Scientist: The target is a Helicobacter chemotaxis phosphatase CheX-like domain-containing protein: MLEILQEAFGQVINDTMQMELECGEAELNLGYLSNIEMIYENQSRLKVTFVCSKEFLALMALQMLGDDDPDDLTLRDLSQEIANLTVGLSKVLAIKEGISFNISTPNIFGMGEFSTKECKSLNFRVANTSCSLYLHNF

The starting design is an 81-residue minibinder: MSEEEKKEKLKKELEQFKKDHPDLLAFAEEVVKNINDPEALKKELKRLMREFKKKYGLGQLILFKLMYLSIAELFEKKMKQ

The two are predicted to dock like this:
């Protein structure tokens, strides 16, 4: 699932920002938080938490909206959109691997700190901005 | 992808948007009629993003981008007149 999410996120960044998603070195645990659940047919769940730096979402606001001074509401909306687009595309890509799941409505928490204990992480950069995805089973 | 290839891809997408969504293009023209400065345009685009989500859902952010680019193009033409 990690590889599918990484591929999907890379495609979303290319489509929304015309930029390349690069692997980062460090976990980002403070930023705009959103999560979404992948719900499998057997009712098992995988939760994906997106931690997006303010700078990452500001770059997206500039590229998507032409907004060079986005407010908190705009950054929250974009955090929700990137989570929905990424996991939505992951659902399509996963079908090719014989994997099917339903998607919850994204939860949005605004700026906050995420506890990374017992999570698998994917860490990324777009230009000089950072974002991380965290995965855990229930 | 090179800058030239990205620019050409975006140009093709924008032309296809104008063909596929004449109602959104007409809306973009109406928005520009009522906007006379860049700061007012930025505020209106933020508001429109929220309304666009309600109408077309969360999976249509690319469509909003193409609408915003159409508005920006029309606004620039208006300011040159």
């Amino acid at each position: 699932m990690l590889e599918i999410l990484q591929e999907a996120f890379g495609q979303v960044i290319n489509d929304t920002m015309q930029m390349e998603l690069e692997c980062g070195e460090a976990e980002l645990n403070l930023g705009y938080l959103s999560n979404i659940e992948m719900i499998y047919e057997n009712q098992s769940r995988l939760k994906v938490t997106f931690v997006c730096s303010k700078e990452f979402l500001a770059l997206m606001a500039l590229q998507m909206l032409g907004d060079d001074d986005p407010d908190d509401l705009t950054l929250r909306d974009l955090s929700q959109e990137i989570a929905n687009l990424t996991v939505g595309l992951s659902k399509v890509l996963a079908i090719k691997e014989g994997i099917s799941f339903n998607i919850s409505t994204p939860n949005i928490f605004g700026m906050g700190e995420f506890s990374t204990k017992e999570c698998k992480s994917l860490n990324f950069r777009v230009a000089n901005t950072s974002c991380s995805l965290y995965l855990h089973n229930f | 992808m090179s800058e030239e290839e990205k620019k050409e891809k975006l140009k093709k997408e924008l032309e296809q948007f104008k063909k596929d969504h004449p109602d959104l293009l007409a809306f973009a023209e109406e928005v520009v009629k009522n906007i006379n400065d860049p700061e007012a345009l930025k505020k209106e685009l933020k508001r429109l993003m929220r309304e666009f989500k309600k109408k077309y859902g969360l999976g249509q952010l690319i469509l909003f981008k193409l609408m915003y680019l159409s508005i920006a193009e029309l606004f620039e033409k208006k300011m040159k007149q």

How does it sit on the target?

Colleague: It has no reliable predicted placement. All the structures and binding outcomes here are computed, and none comes from an assay.

Scientist: Are K6N in binder helix 1 and L58I in a loop, taken together, neutral for binding?

Colleague: No, they're predicted to be beneficial, and both enter the running best. A defined pose appears, with Asn6 against target Gln18 and Ile58 against target Gln80, Asn84 and Pro106. This trial cannot separate their contributions.

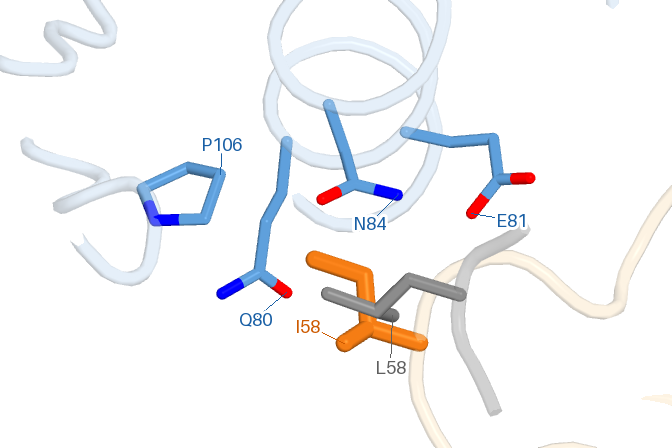
L58I near target Gln80, Glu81, Asn84 and Pro106, with the old side chain gray, the new one orange and target residues blue. Here and below, any dashes link polar atoms that lie close in one sampled model; a bond that most other predictions lack is treated as absent in the text.

Scientist: What is your best estimate for I62Q, in helix 4?

Colleague: It greatly weakens predicted binding. Ile62 rests on target Thr16, whereas the glutamine variant has no dependable pose. A polar amide may be costly to bury there.

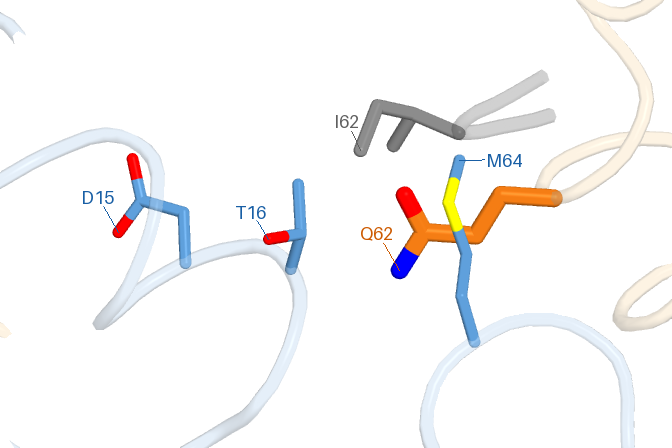
I62Q beside target Asp15, Thr16 and Met64.

Scientist: Does M49Y, in helix 3, help or hurt?

Colleague: It helps greatly in the model and is kept. Tyr49 retains methionine's contact with target Leu65 and also reaches target Asp77. Binder Lys53 gains a salt bridge to target Glu81, and binder Leu61 meets target Leu78, so the broad ring may seat the whole region better.

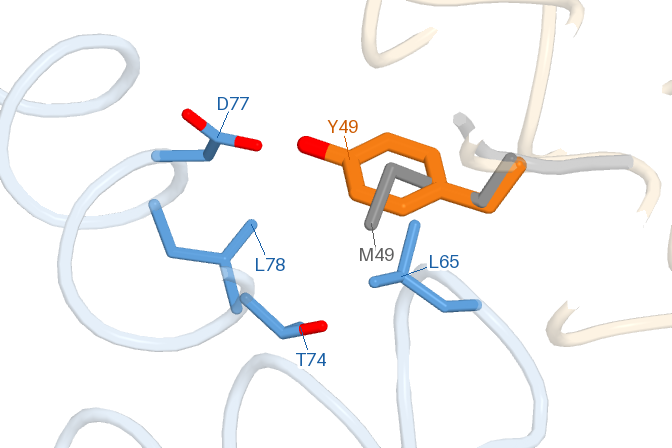
M49Y with target Leu65, Thr74, Asp77 and Leu78.

Scientist: Does K65I, in helix 4, tend to improve or spoil binding?

Colleague: It's predicted to spoil it badly. Lys65 hydrogen-bonds to the target's Thr16 backbone and Gln18 while lying against its Met64. Isoleucine's side chain cannot make those bonds, which may explain why no convincing pose remains.

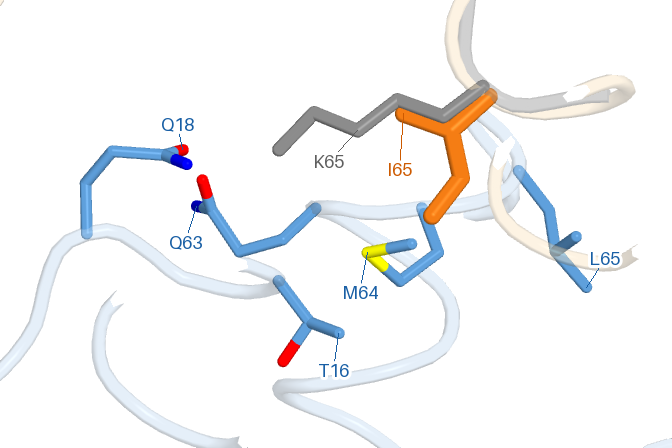
K65I laid onto the earlier pose, with target Thr16, Gln18 and Met64.

Scientist: What happens to affinity with P38E, in helix 3?

Colleague: Predicted affinity holds about steady. Neither residue makes a lasting contact with the target, and the running best keeps proline.

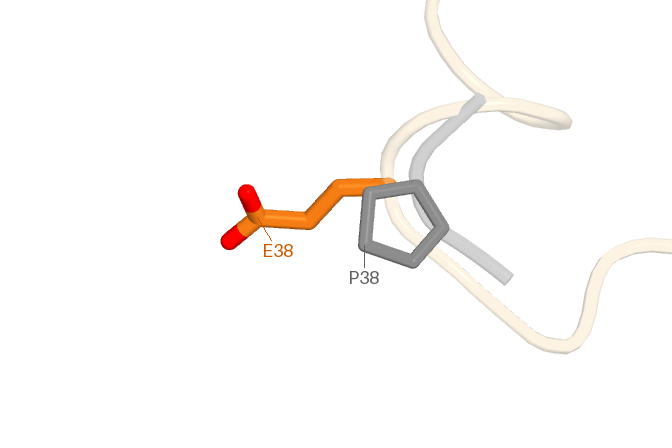
P38E, with no target residue close enough to draw.

Scientist: Is pairing K46D in helix 3 with K65S neutral?

Colleague: No, it's computed to be very detrimental. Lys46 forms a salt bridge with target Asp67 and bonds to the target's Asp69 backbone. The variant sits differently, with Asp46 near like-charged target Asp15, and Ser65 bonding to target Glu81 and Asn84. Losing both lysines probably undermines the original pose, but neither can be singled out.

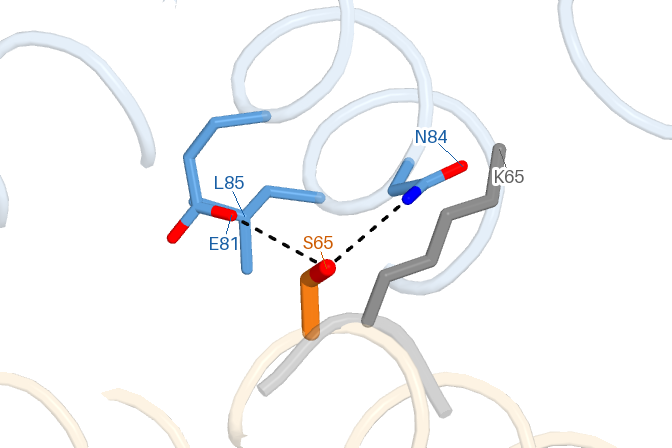
K65S with target Glu81, Asn84 and Leu85, the old binder laid onto the new pose.

Scientist: Would you estimate that I62M strengthens, weakens or preserves binding?

Colleague: Strengthens, by this estimate, and it joins the running best. Ile62 rests on target Thr16, while Met62 only grazes target Asp15, Thr16 and Met64. These contacts don't explain the gain.

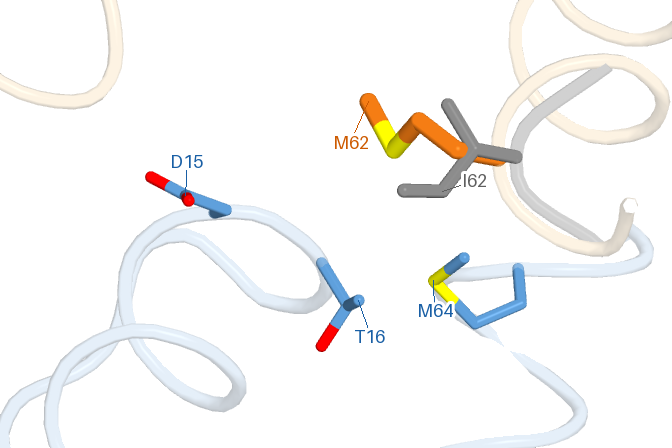
I62M beside target Asp15, Thr16 and Met64.

Scientist: Do N6L and Y49R together help or hurt?

Colleague: They hurt predicted binding severely. Asn6 touches target Gln18 and Tyr49 touches target Leu65, but with both replaced the binder cannot be placed reliably. Either substitution could be responsible.

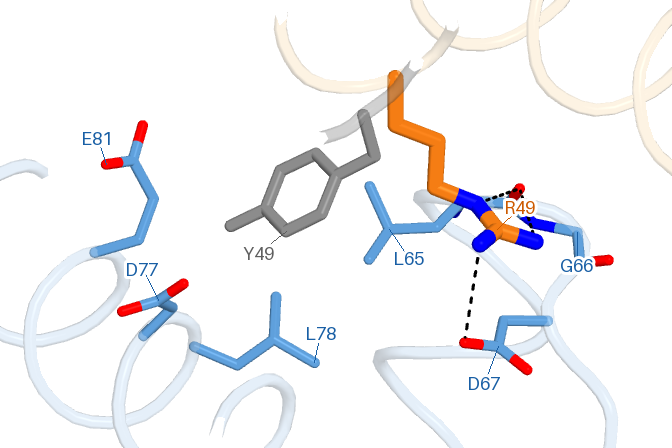
Y49R with target Leu65, Asp67, Asp77 and Glu81.

Scientist: Does L10Y, in helix 1, improve or spoil binding?

Colleague: It tends to spoil it in the model. Tyr10 keeps leucine's contact with target Gln18 and adds a hydrogen bond to the target's Asp15 backbone. However, binder Lys65 loses its bonds to the target's Gln18 and Gln63 backbone, apparently a poor trade.

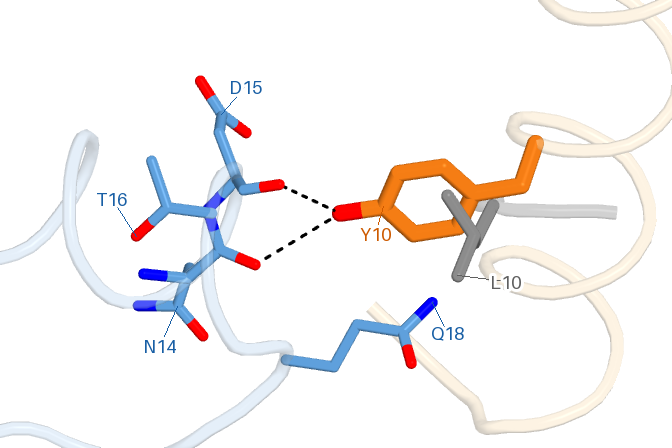
L10Y near target Asn14, Asp15, Thr16 and Gln18.

Scientist: What happens to affinity with Y49R alone?

Colleague: Predicted affinity falls. Arg49 still touches target Leu65 and forms salt bridges with target Asp77 and Glu81, and binder Lys53 also pairs with that aspartate. But binder Arg50 loses target Leu73, Thr74 and Asp77, suggesting that neighbouring positive charges compete. The fall is smaller than when N6L is included, so that substitution probably adds harm.

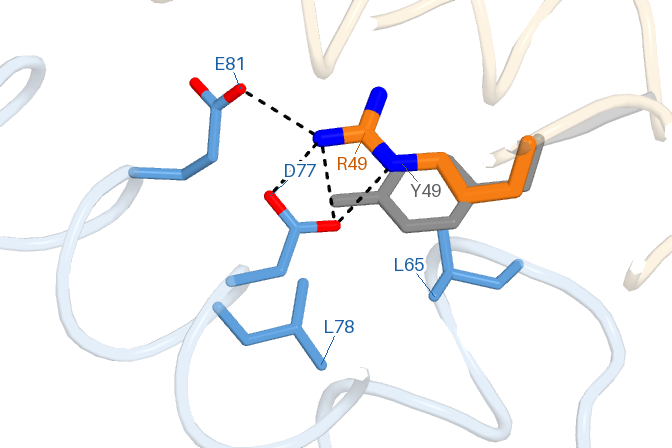
Y49R with target Leu65, Asp77, Leu78 and Glu81.

Scientist: Is the loop substitution Q60N neutral?

Colleague: Yes, roughly neutral in the prediction. Both amides only brush target Glu81, so shortening the side chain seems to matter little. Gln60 stays.

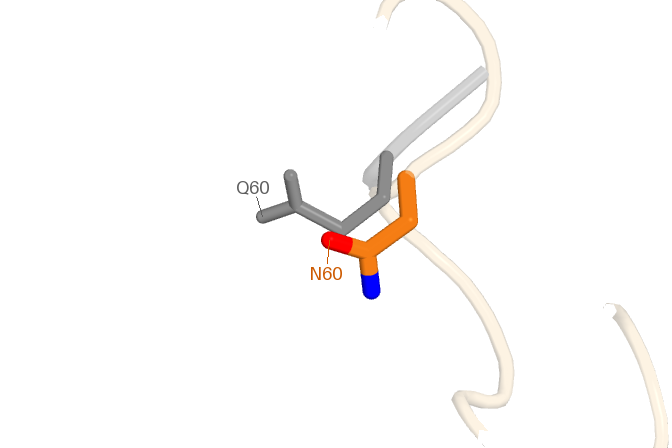
Q60N, with no target residue near enough to draw.

Scientist: What is your estimate for F64L with K65R, both in helix 4?

Colleague: Binding weakens sharply, by this estimate. Phe64 sits against target Leu65, which Leu64 hardly reaches. Arg65 keeps the bond to the target's Thr16 backbone but lacks lysine's bonds to target Gln18 and Gln63. Binder Tyr68 also loses target Met64 and Gly66. Both substitutions may contribute.

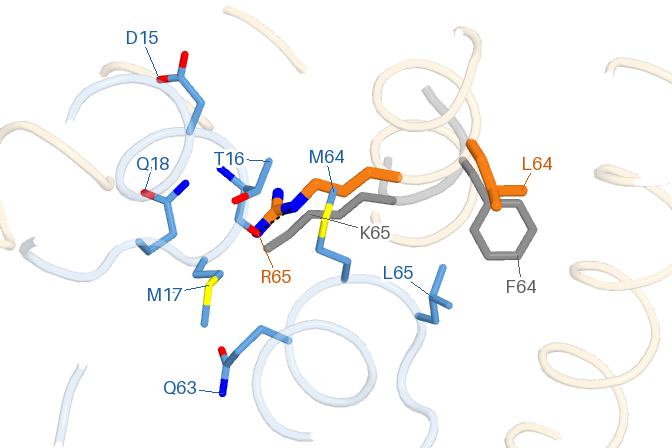
K65R and F64L with target Thr16, Gln18, Gln63, Met64 and Leu65.

Scientist: Does K42Y, in helix 3, help or hurt?

Colleague: It's predicted to hurt a great deal. Lys42 makes a salt bridge with target Asp68, while Tyr42 hydrogen-bonds to target Asp67 and Asp68. On this acidic loop, neutral hydrogen bonds seem a poor replacement for positive charge.

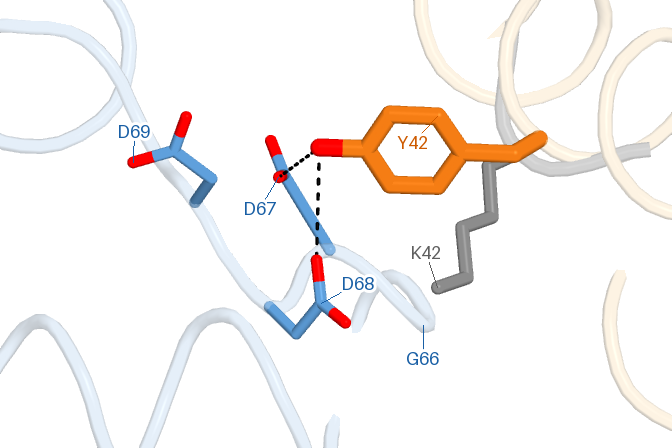
K42Y beside target Gly66, Asp67, Asp68 and Asp69.

Scientist: Does L61E, in helix 4, tend to improve or spoil binding?

Colleague: It spoils modelled binding. Leu61 nestles among target Met64, Leu78 and Glu81. Glu61 retains only the last, whose negative charge probably repels it. Binder Lys53 loses its salt bridge to that glutamate, and binder Ile58 leaves target Asn84.

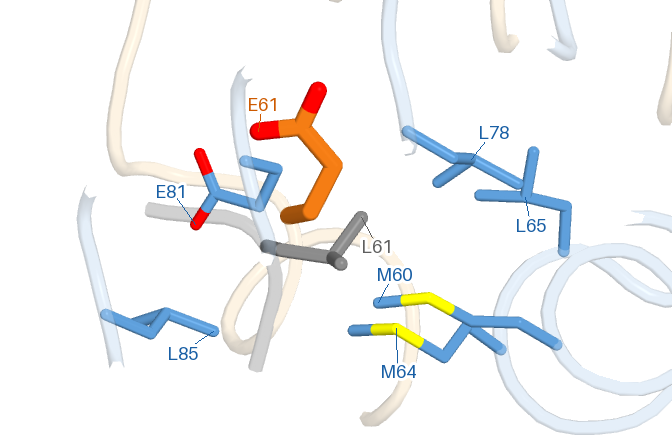
L61E among target Met64, Leu78 and Glu81.

Scientist: What happens to affinity when K65F and Y68M enter helix 4?

Colleague: Computed affinity falls steeply. Phe65 touches target Gln63 and Met64 but makes none of lysine's hydrogen bonds. Met68 keeps tyrosine's contacts with target Met64 and Leu65 but misses target Gly66, and binder Asn6 loses target Gln18. The cost cannot be assigned to either substitution alone.

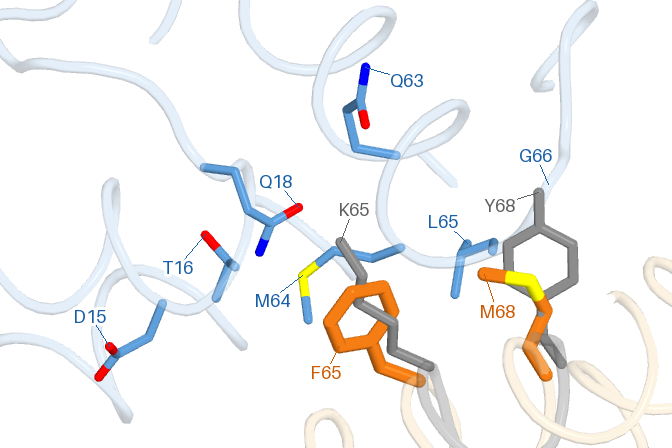
K65F and Y68M with target Gln18, Gln63, Met64, Leu65 and Gly66.

Scientist: Is N6K, which restores the starting residue, neutral?

Colleague: Yes, about neutral for predicted binding, so Asn6 stays. Lys6 also touches target Gln18, adding a bond to its backbone and a salt bridge to target Glu20 without evident benefit. That suggests L58I supplies the first trial's gain, though the surrounding design now differs.

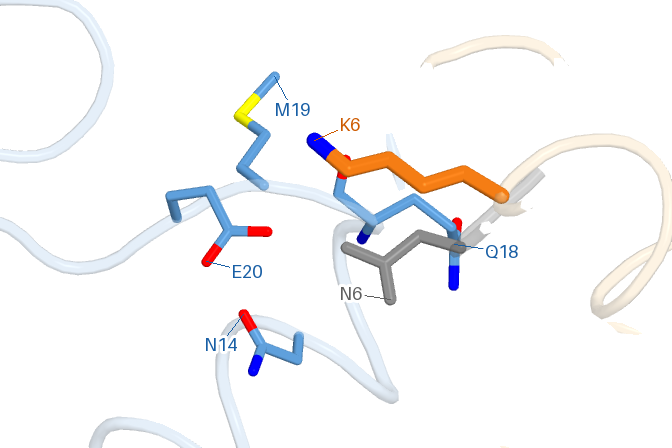
N6K near target Asn14, Gln18, Met19 and Glu20.

Scientist: Would L45V, in helix 3, strengthen, weaken or preserve binding?

Colleague: Weaken it, by this estimate. Leu45 lightly touches target Leu65 and Gly66, and valine reaches only the former. Binder Lys46 loses its bond to target Asp69, and binder Tyr68 loses target Met64, so leucine may support its neighbours' positions.

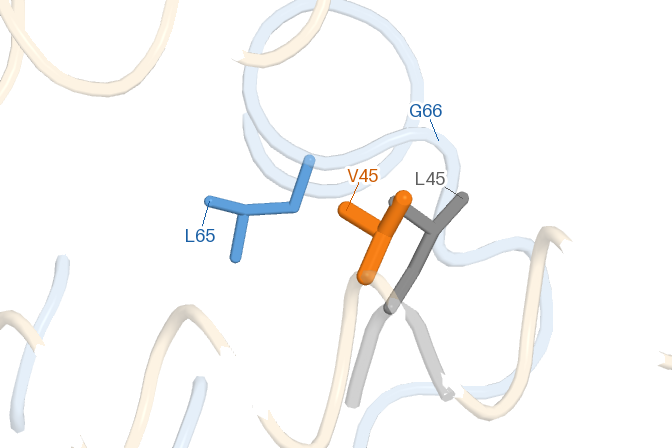
L45V beside target Leu65 and Gly66.

Scientist: Does Y68A help or hurt?

Colleague: It hurts greatly in the prediction. Tyr68 covers target Met64, Leu65 and Gly66, whereas alanine holds no consistent contact. Binder Leu10, Arg50 and Lys65 also lose interactions, suggesting that the ring steadies the wider interface.

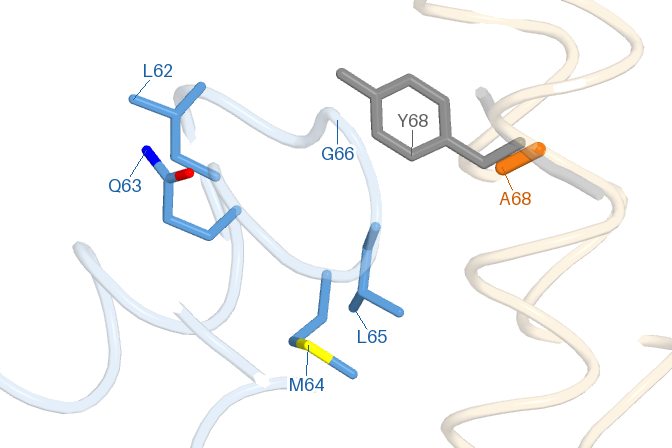
Y68A with target Met64, Leu65 and Gly66.

Scientist: Does F64E improve or spoil binding?

Colleague: It's expected to spoil it severely. Phe64 lies against target Leu65, and with glutamate no trustworthy pose emerges. A carboxylate probably suits neither that hydrophobic patch nor its acidic surroundings.

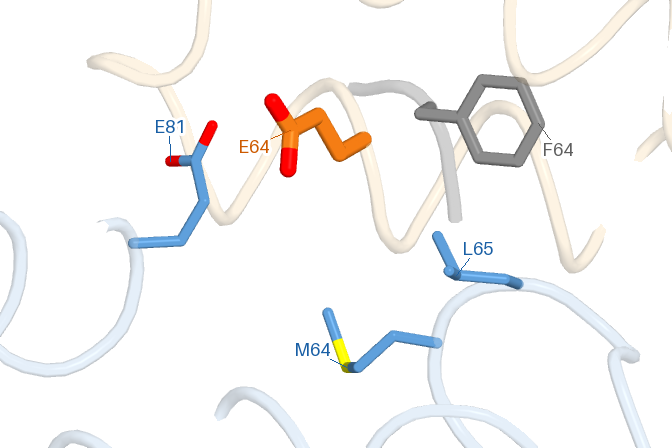
F64E laid onto the earlier pose, with target Met64, Leu65 and Glu81.

Scientist: Which design is best overall?

Colleague: The one carrying K6N, M49Y, L58I and I62M. It has a confidently modelled interface and is predicted to bind far better than the start: MSEEENKEKLKKELEQFKKDHPDLLAFAEEVVKNINDPEALKKELKRLYREFKKKYGIGQLMLFKLMYLSIAELFEKKMKQ

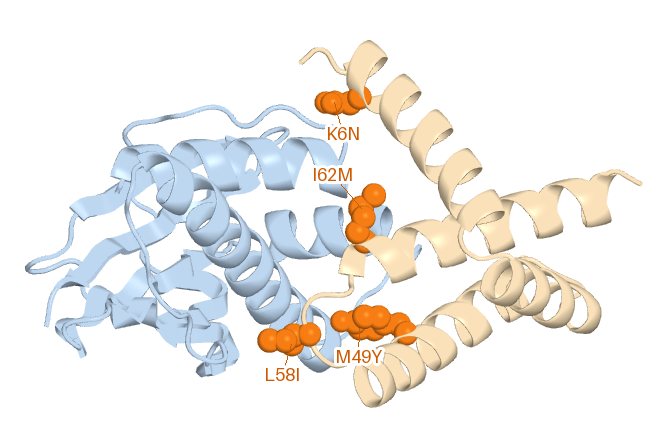
The final complex, with the target pale blue, the binder pale orange and side chains that differ from the start as orange spheres.

Scientist: What does this target want from a binder?

Colleague: The predictions favor large aromatic and hydrophobic side chains around target Met64, Leu65 and Leu78, supplied by binder Tyr49, Leu61, Phe64 and Tyr68, with Leu45 in support. They also favor methionine at binder position 62 and, probably, isoleucine at 58.

Around that core, they favor positive charges facing the target's acids: binder Lys42 and Lys46 at target Asp68 and Asp67, and binder Arg50 and Lys53 at target Asp77 and Glu81, though only Lys42 is substituted on its own. Binder position 65 appears to need lysine's reach and hydrogen bonds, since every variant replacing it fares far worse, albeit mostly alongside another substitution.

The predictions argue against acids at binder positions 61 and 64, glutamine at 62, and trimming 45 or 68. They also discourage new polar contacts that displace existing ones, as with binder Tyr10 and Arg49.